Antibody Fv design against a transposase IS200-like domain-containing protein

The site on this transposase IS200-like domain-containing protein posed a problem of mixed chemistry. A loop rich in arginine lay beside strands bearing both acidic and hydrophobic side chains, so a binder had to complement charges of both signs while covering nonpolar surface. None of the antibodies described here was made or assayed; all structures and outcomes were computed.

Target sequence: MNTSTELRHGRSCVFQLHVHLVFVTRYRRGIFSPSHYDTMREVFSNVCADFGAELIETDGEKDHVHLLVNYPPTVPVSKLVNSLKGVSSRLLRKRHPEIEQHYWKGGLWSPSYFAASCGGAPLGVIRQYIENQRA

Starting Fv: VH: EVQLVESGGGLVQPGGSLRLSCAASGFNVRHVFMHWVRQAPGKGLEWVGLILPKIGAAIYDPKFQDRATISADNSKNTAYLQMNSLRAEDTAVYYCAREDDNGNFYWGQGTLVTVSS VL: DIQMTQSPSSLSASVGDRVTITCRASRDIDDDLNWYQQKPGKAPKVLIYYADKLEEGVPSRFSGSGSGTDYTLTISSLQPEDFATYYCLQLYNLLGTFGQGTKVEIK

The two are predicted to dock like this:
Amino acid sequence: MNTSTELRHGRSCVFQLHVHLVFVTRYRRGIFSPSHYDTMREVFSNVCADFGAELIETDGEKDHVHLLVNYPPTVPVSKLVNSLKGVSSRLLRKRHPEIEQHYWKGGLWSPSYFAASCGGAPLGVIRQYIENQRA
Amino acid sequence: EVQLVESGGGLVQPGGSLRLSCAASGFNVRHVFMHWVRQAPGKGLEWVGLILPKIGAAIYDPKFQDRATISADNSKNTAYLQMNSLRAEDTAVYYCAREDDNGNFYWGQGTLVTVSS
Amino acid sequence: DIQMTQSPSSLSASVGDRVTITCRASRDIDDDLNWYQQKPGKAPKVLIYYADKLEEGVPSRFSGSGSGTDYTLTISSLQPEDFATYYCLQLYNLLGTFGQGTKVEIK
């Protein structure tokens, strides 16, 4: 199994693509606890695996979560995002019923998200580039 | 006590730059959304942008995208606004704000930037 | 971009009057709208968040209502200390937009 520093293989190409995603809670409401993050790490990892991708890291605060995902070039980022948001919203509600008080009518997540993608470069350079661009 | 103190204002020539600081106390900037908002004399509030200091991600109003940079130094518990290519219409009081758990802004006192030839 | 149109731009009213101020968004903002009060020389302070939730410590004469694109701030019985300028703010798409402001003058 490849780590975050190794190239990924697709059907007809060898590619290492990374995307930095940030999901924000609806209304930027401070919702998440450490136990919610335990669930989210499991869920995000499983969703990534279903797309042939790998969750490299995830972290966040009460009102936002960031993910670094290594994914194959055959996966549209928008489809990956929709699944990550949708599955995490459903499973967080199921496993943590107290979260329902946070207005699930419109969903857990803001409809907006951040994405930054750096294809093909070594992982260390990609992370440094993303951080410098955002700083 | 939660406190935000803006600094770095003053007189700047047209074409110059400003670099404002927002020193925070009573909380860690890395845990919250931080915003910059400005208000020209006698005018309304104008949102400049935000940063998520934990990850360094920033979003700007498109009118500032090309010349503004919002950053944070978590070790100094401080957020920053850099603006270049200043013009007279950039004269304003500049506020920083943090979001609370309900998404409400808690504001600093502001710092005045005057751009005049 | 989401535009916010706030009206009126100013008004004069007597103590005890009911005052309404409106903000219209150029698209549905899902109640992600806050109301701020600003007195001269001071930073703004929040009155209402999530369109209709009263911030702790804010007098109950203030209320918010609306949904979708149309939102209203109401002061049920205007007091002398309510002389101020009022602003709405949306952050639905993480690109903040303030309304133009409404200056309330008390006779």

Antibody residues are marked HC (heavy chain) or LC (light chain) and numbered sequentially along each chain. Unmarked residues belong to the target. Each trial modified the working design, the best found up to that point.

Trial 1. HC L52N replaced a leucine that lay against H64 and F114, and LC L91D replaced one that packed against R28 and shared a backbone hydrogen bond with it. The pair was a large predicted loss for binding and was discarded. No reliable bound arrangement emerged. Losing hydrophobic contact at two sites was a plausible cause, but neither mutation could be singled out.

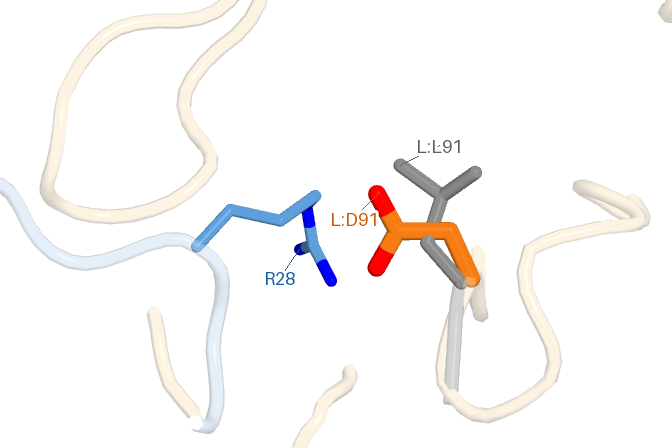
LC L91D is laid onto the earlier pose near R28, with the old side chain gray, the new one orange and the target blue. Each close-up shows one of several predicted models, with close polar atoms joined by dashes; only those that persist from model to model count as bonds in the text.

Trial 2. LC G96D added a carboxylate where glycine had made no lasting contact. The variant was predicted to bind much like the working design and was not kept. The aspartate formed a salt bridge with R28, but the pose shifted and LC D32 lost its own bridge to that arginine, suggesting that one ion pair had merely replaced another.

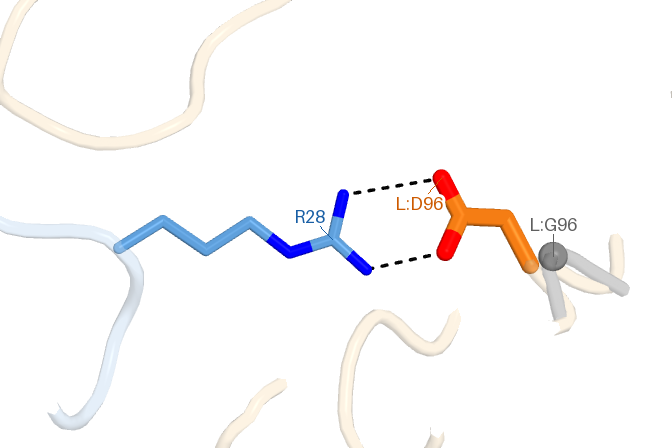
LC G96D appears with R28, the old binder laid onto the new pose.

Trial 3. LC L91F and LC Y92N altered neighbors that touched R28 and P111, respectively. Relative to the working design, predicted affinity was sharply lowered, and both were dropped. Phenylalanine still met R28 but without the backbone hydrogen bond, while asparagine gave up P111 for a backbone hydrogen bond with S112. The pose shifted, perhaps because the altered loop no longer fitted around R28.

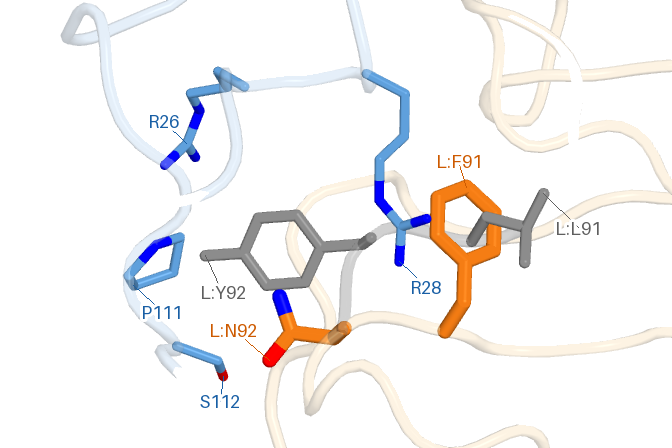
LC Y92N and LC L91F are shown with R26, R28, P111 and S112.

Trial 4. LC D30S removed an aspartate that had a salt bridge with R26 and a backbone hydrogen bond with Y27. Its computed affinity came out even with the working design, which stayed in place. Serine preserved the hydrogen bond but not the bridge, so that charge pair apparently contributed little.

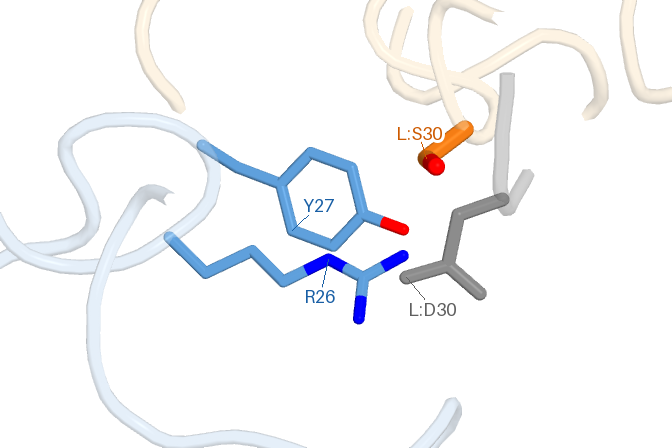
LC D30S is shown beside R26 and Y27.

Trial 5. HC F33L changed a ring touching V24, R28 and D63, while HC D101P changed a residue paired with K62 by charge and with G30 through the backbone. Together they greatly decreased predicted affinity and were rejected. The complex could not be modelled with confidence. Proline lacks both a charge and an amide hydrogen and may have disrupted the loop, although the leucine could also have contributed.

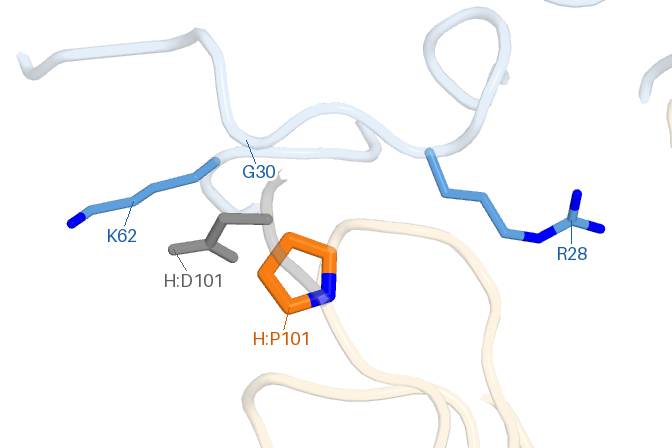
HC D101P is shown with R28, G30 and K62.

Trial 6. HC G56H replaced a CDR-H2 glycine that had no stable contact with the target. It was a predicted gain for binding and entered the working design. Histidine made no stable contact either, although HC I59 now reached V125. The effect may have been indirect; the contacts did not clearly explain it.

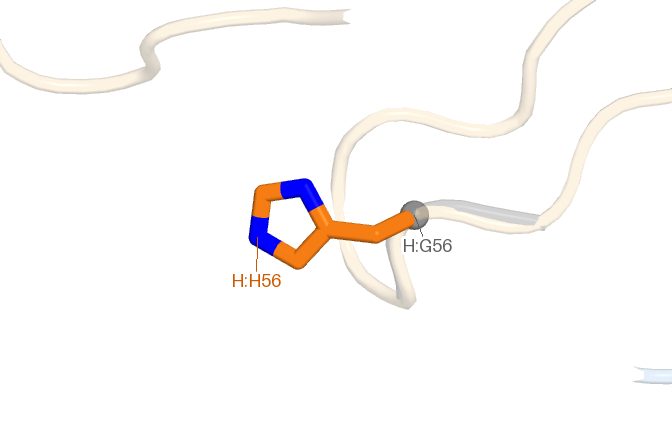
HC G56H appears with the old binder laid onto the new pose and no target residue near enough to draw.

Trial 7. HC I55V shortened a side chain touching V22, H66 and L123, and HC E99N removed a glutamate that formed a salt bridge with R28. The variant was a stronger predicted binder than the working design, and both mutations were carried forward. Valine retained V22 and H66, asparagine only grazed R28, and LC Y50 gained a hydrogen bond to R29. With LC D32 available, R28 may not have needed a second carboxylate, which is costly to strip of water, but either mutation could have produced the gain.

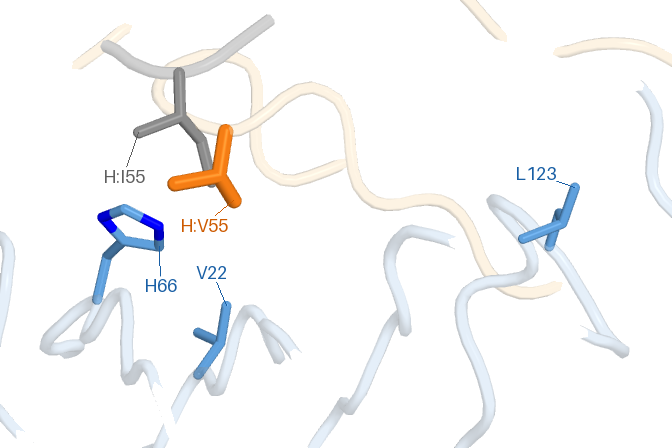
HC I55V is shown with V22, H66 and L123.

Trial 8. HC A58I enlarged an alanine that had no persistent target contact. Predicted affinity was neither appreciably raised nor lowered, so alanine stayed. Isoleucine only brushed F114, probably burying too little surface to matter.

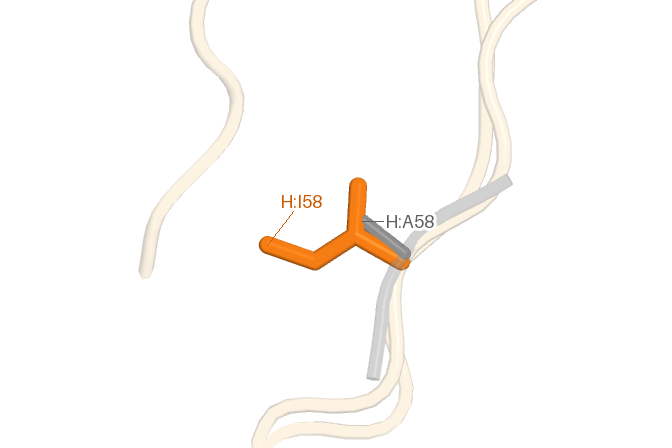
HC A58I is shown with no target residue close enough to draw.

Trial 9. HC F33M replaced the ring lying against V24, R28 and D63, and LC L95I changed a leucine with no regular partner. The variant's computed affinity came out ahead, and it became the working design. Methionine kept only the R28 contact, isoleucine reached R127, and LC R27 met Y129, while LC L94 left F114. Broader light-chain coverage may have helped, though the two mutations were not separated.

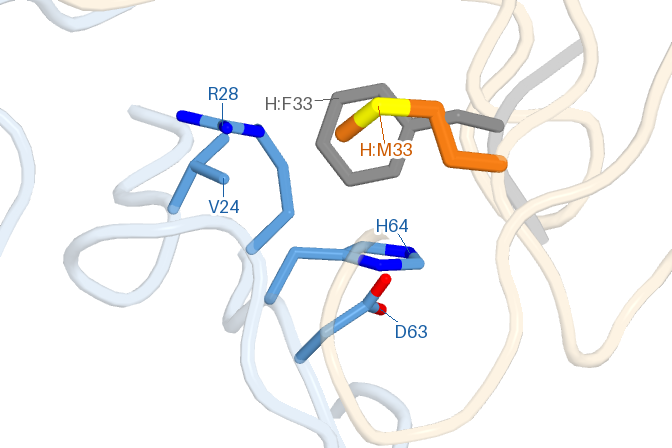
HC F33M is shown among V24, R28, D63 and H64.

Trial 10. LC Y50L removed a tyrosine that contacted Y27 and R29 and had a backbone hydrogen bond with K105. The change did not noticeably alter predicted affinity and was set aside. Leucine touched only Y27, but LC D30 gained a hydrogen bond to that residue, possibly offsetting the losses.

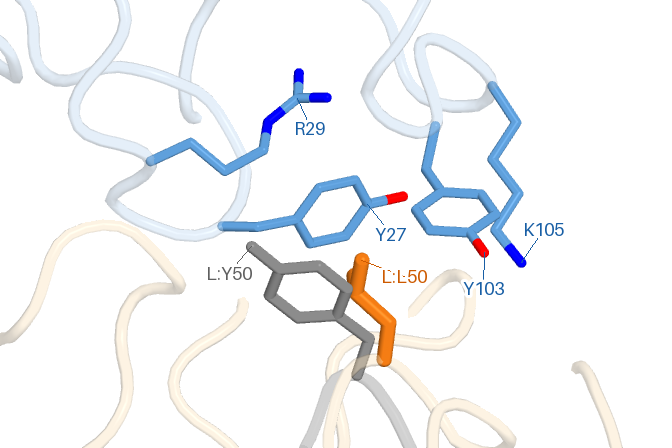
LC Y50L is shown with Y27, R29, Y103 and K105.

Trial 11. HC I59L reshaped a side chain resting on F114 and V125, while LC D32I replaced an aspartate that touched Y27 and paired with R28. The combination was a predicted loss for binding and was not adopted. Leucine contacted F114 and Y129, and isoleucine contacted R26 and Y27. The new nonpolar contacts may not have made up for the missing R28 salt bridge.

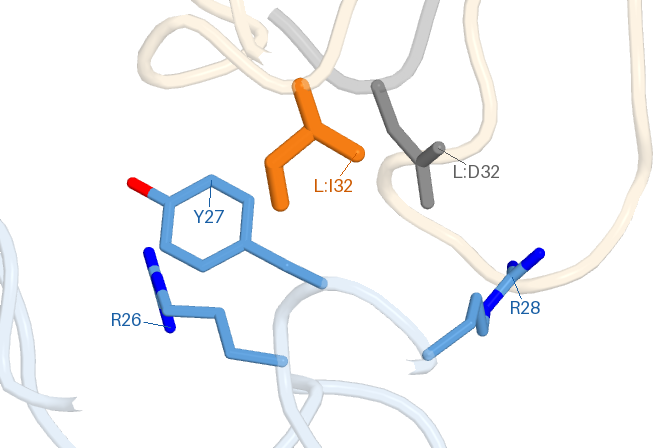
LC D32I is shown beside R26, Y27 and R28.

Trial 12. HC I59L was then made alone, again replacing the isoleucine on F114 and V125. This variant was essentially no different from the working design in predicted binding, and isoleucine remained. Leucine held F114 and traded V125 for Q128. By comparison, LC D32I was the likely source of the loss in trial 11.

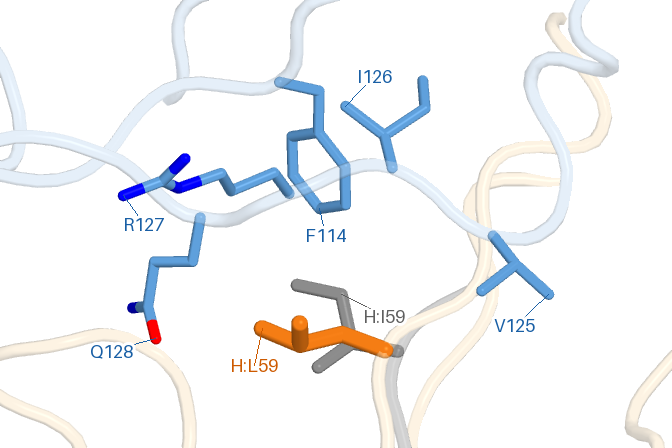
HC I59L is shown with F114, V125, I126, R127 and Q128.

Trial 13. HC H31L removed a histidine hydrogen-bonded to E61, and LC L91N changed the leucine that engaged R28. Modelled affinity was lowered far below that of the working design, which was retained. Both new residues still touched their partners, but both hydrogen bonds disappeared as the pose shifted. Either loss might have been responsible.

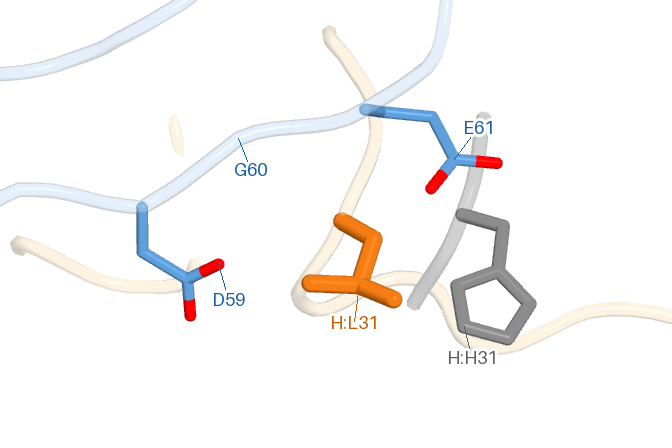
HC H31L is shown near D59, G60 and E61.

Trial 14. HC V55F enlarged the valine against V22 and H66, and LC D32V replaced the aspartate serving Y27 and R28. The variant came out behind in predicted affinity and was discarded. In a shifted pose, phenylalanine reached D59, G60, H64, H66 and L123 but lost V22, while the new valine kept only Y27. Losing the R28 bridge again offered an explanation, although the bulky ring might also have displaced the antibody.

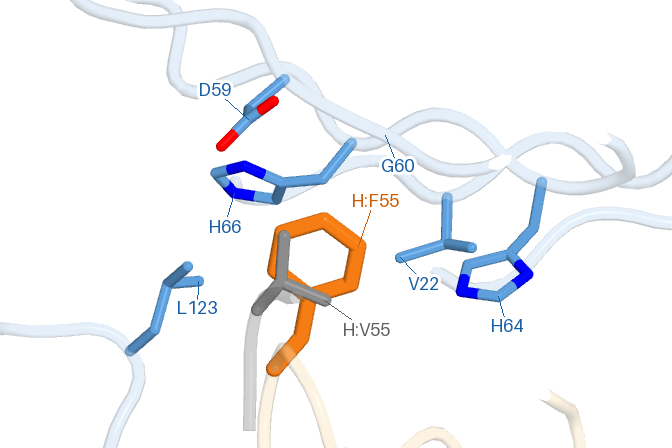
HC V55F is shown with V22, D59, G60, H64, H66 and L123.

Trial 15. HC A57W enlarged an alanine on F114, and HC G103T enlarged a glycine that skimmed Y27 and R28. These changes steeply decreased computed affinity and were rejected. Tryptophan contacted H20, H66 and F114, and threonine met R28. However, the pose moved, separating HC M33 from R28, HC L52 from F114 and HC V55 from V22. One or both positions probably lacked room.

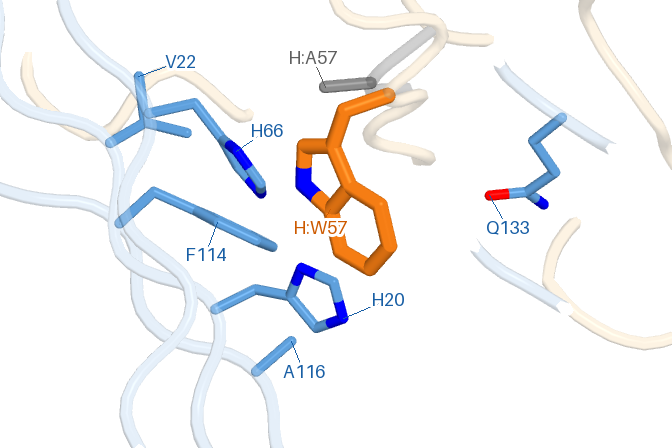
HC A57W appears with H20, V22, H66, F114, A116 and Q133, the old binder laid onto the new pose.

Trial 16. HC A58F replaced an alanine now lightly touching F114 and V125, and HC I59H replaced an isoleucine packed against both. The pair was predicted to be binding-neutral and was not kept. Phenylalanine took up V125, histidine met Q128, and F114 lost HC L52 but gained LC L94. Contact seemed to have been redistributed without net benefit.

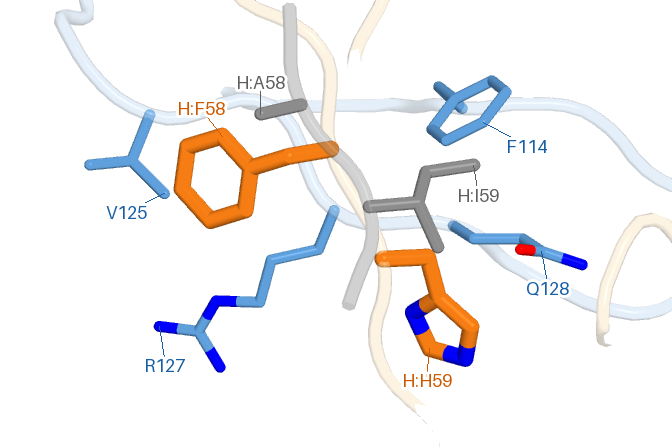
HC I59H and HC A58F are shown with F114, V125, R127 and Q128.

Trial 17. LC D30E lengthened the acidic residue linked to R26 and Y27. The variant was expected to bind about as well as the working design, so aspartate stayed. Glutamate preserved both the salt bridge and the backbone hydrogen bond. Together with the serine result, this suggested that neither length nor charge mattered much here.

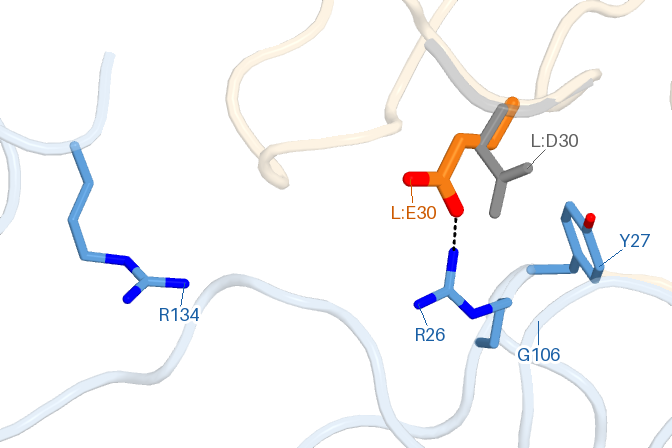
LC D30E is shown with R26, Y27, G106 and R134.

The best design overall came from trial 9 and carried HC F33M, HC I55V, HC G56H, HC E99N and LC L95I. It was predicted to bind far better than the starting Fv, with a confidently modelled interface.

Final Fv: VH: EVQLVESGGGLVQPGGSLRLSCAASGFNVRHVMMHWVRQAPGKGLEWVGLILPKVHAAIYDPKFQDRATISADNSKNTAYLQMNSLRAEDTAVYYCARNDDNGNFYWGQGTLVTVSS VL: DIQMTQSPSSLSASVGDRVTITCRASRDIDDDLNWYQQKPGKAPKVLIYYADKLEEGVPSRFSGSGSGTDYTLTISSLQPEDFATYYCLQLYNLIGTFGQGTKVEIK

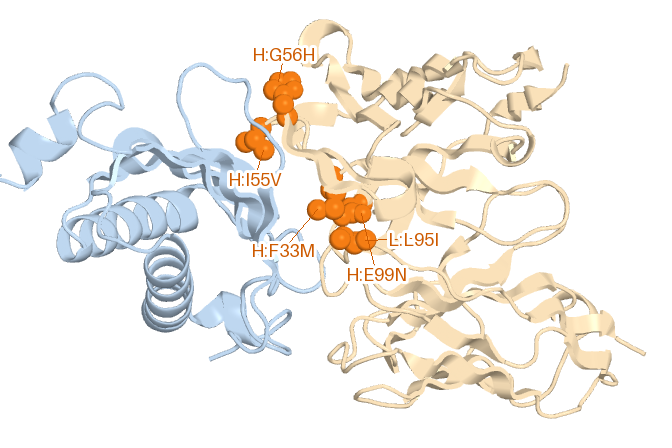
The final complex is shown with the target pale blue, the binder pale orange and the side chains that differ from the start as orange spheres.

On the target's basic loop, the predictions favored surrounding R28 with an aspartate at LC 32, a leucine with its backbone hydrogen bond at LC 91, and a nonpolar side chain such as HC M33. Extra acid near R28 brought no evident benefit. The best design also kept HC D101 against G30 and K62, HC K54 against the acidic D59 and E61, and HC H31 hydrogen-bonded to E61, though none was varied alone.

On the strands, the predictions favored modest hydrophobic side chains: HC L52 and HC A57 on F114, HC V55 on V22 and H66, and LC L94 on V24. Histidine was preferred to glycine at HC 56, and LC I95 extended the interface to R127. LC 30, LC 50, HC 58 and HC 59 tolerated change. Judging from paired mutations, the changes to avoid were replacing LC L91, making LC 32 nonpolar, making HC 52 polar, placing proline at HC 101, and adding bulk at HC 55, HC 57 or HC 103.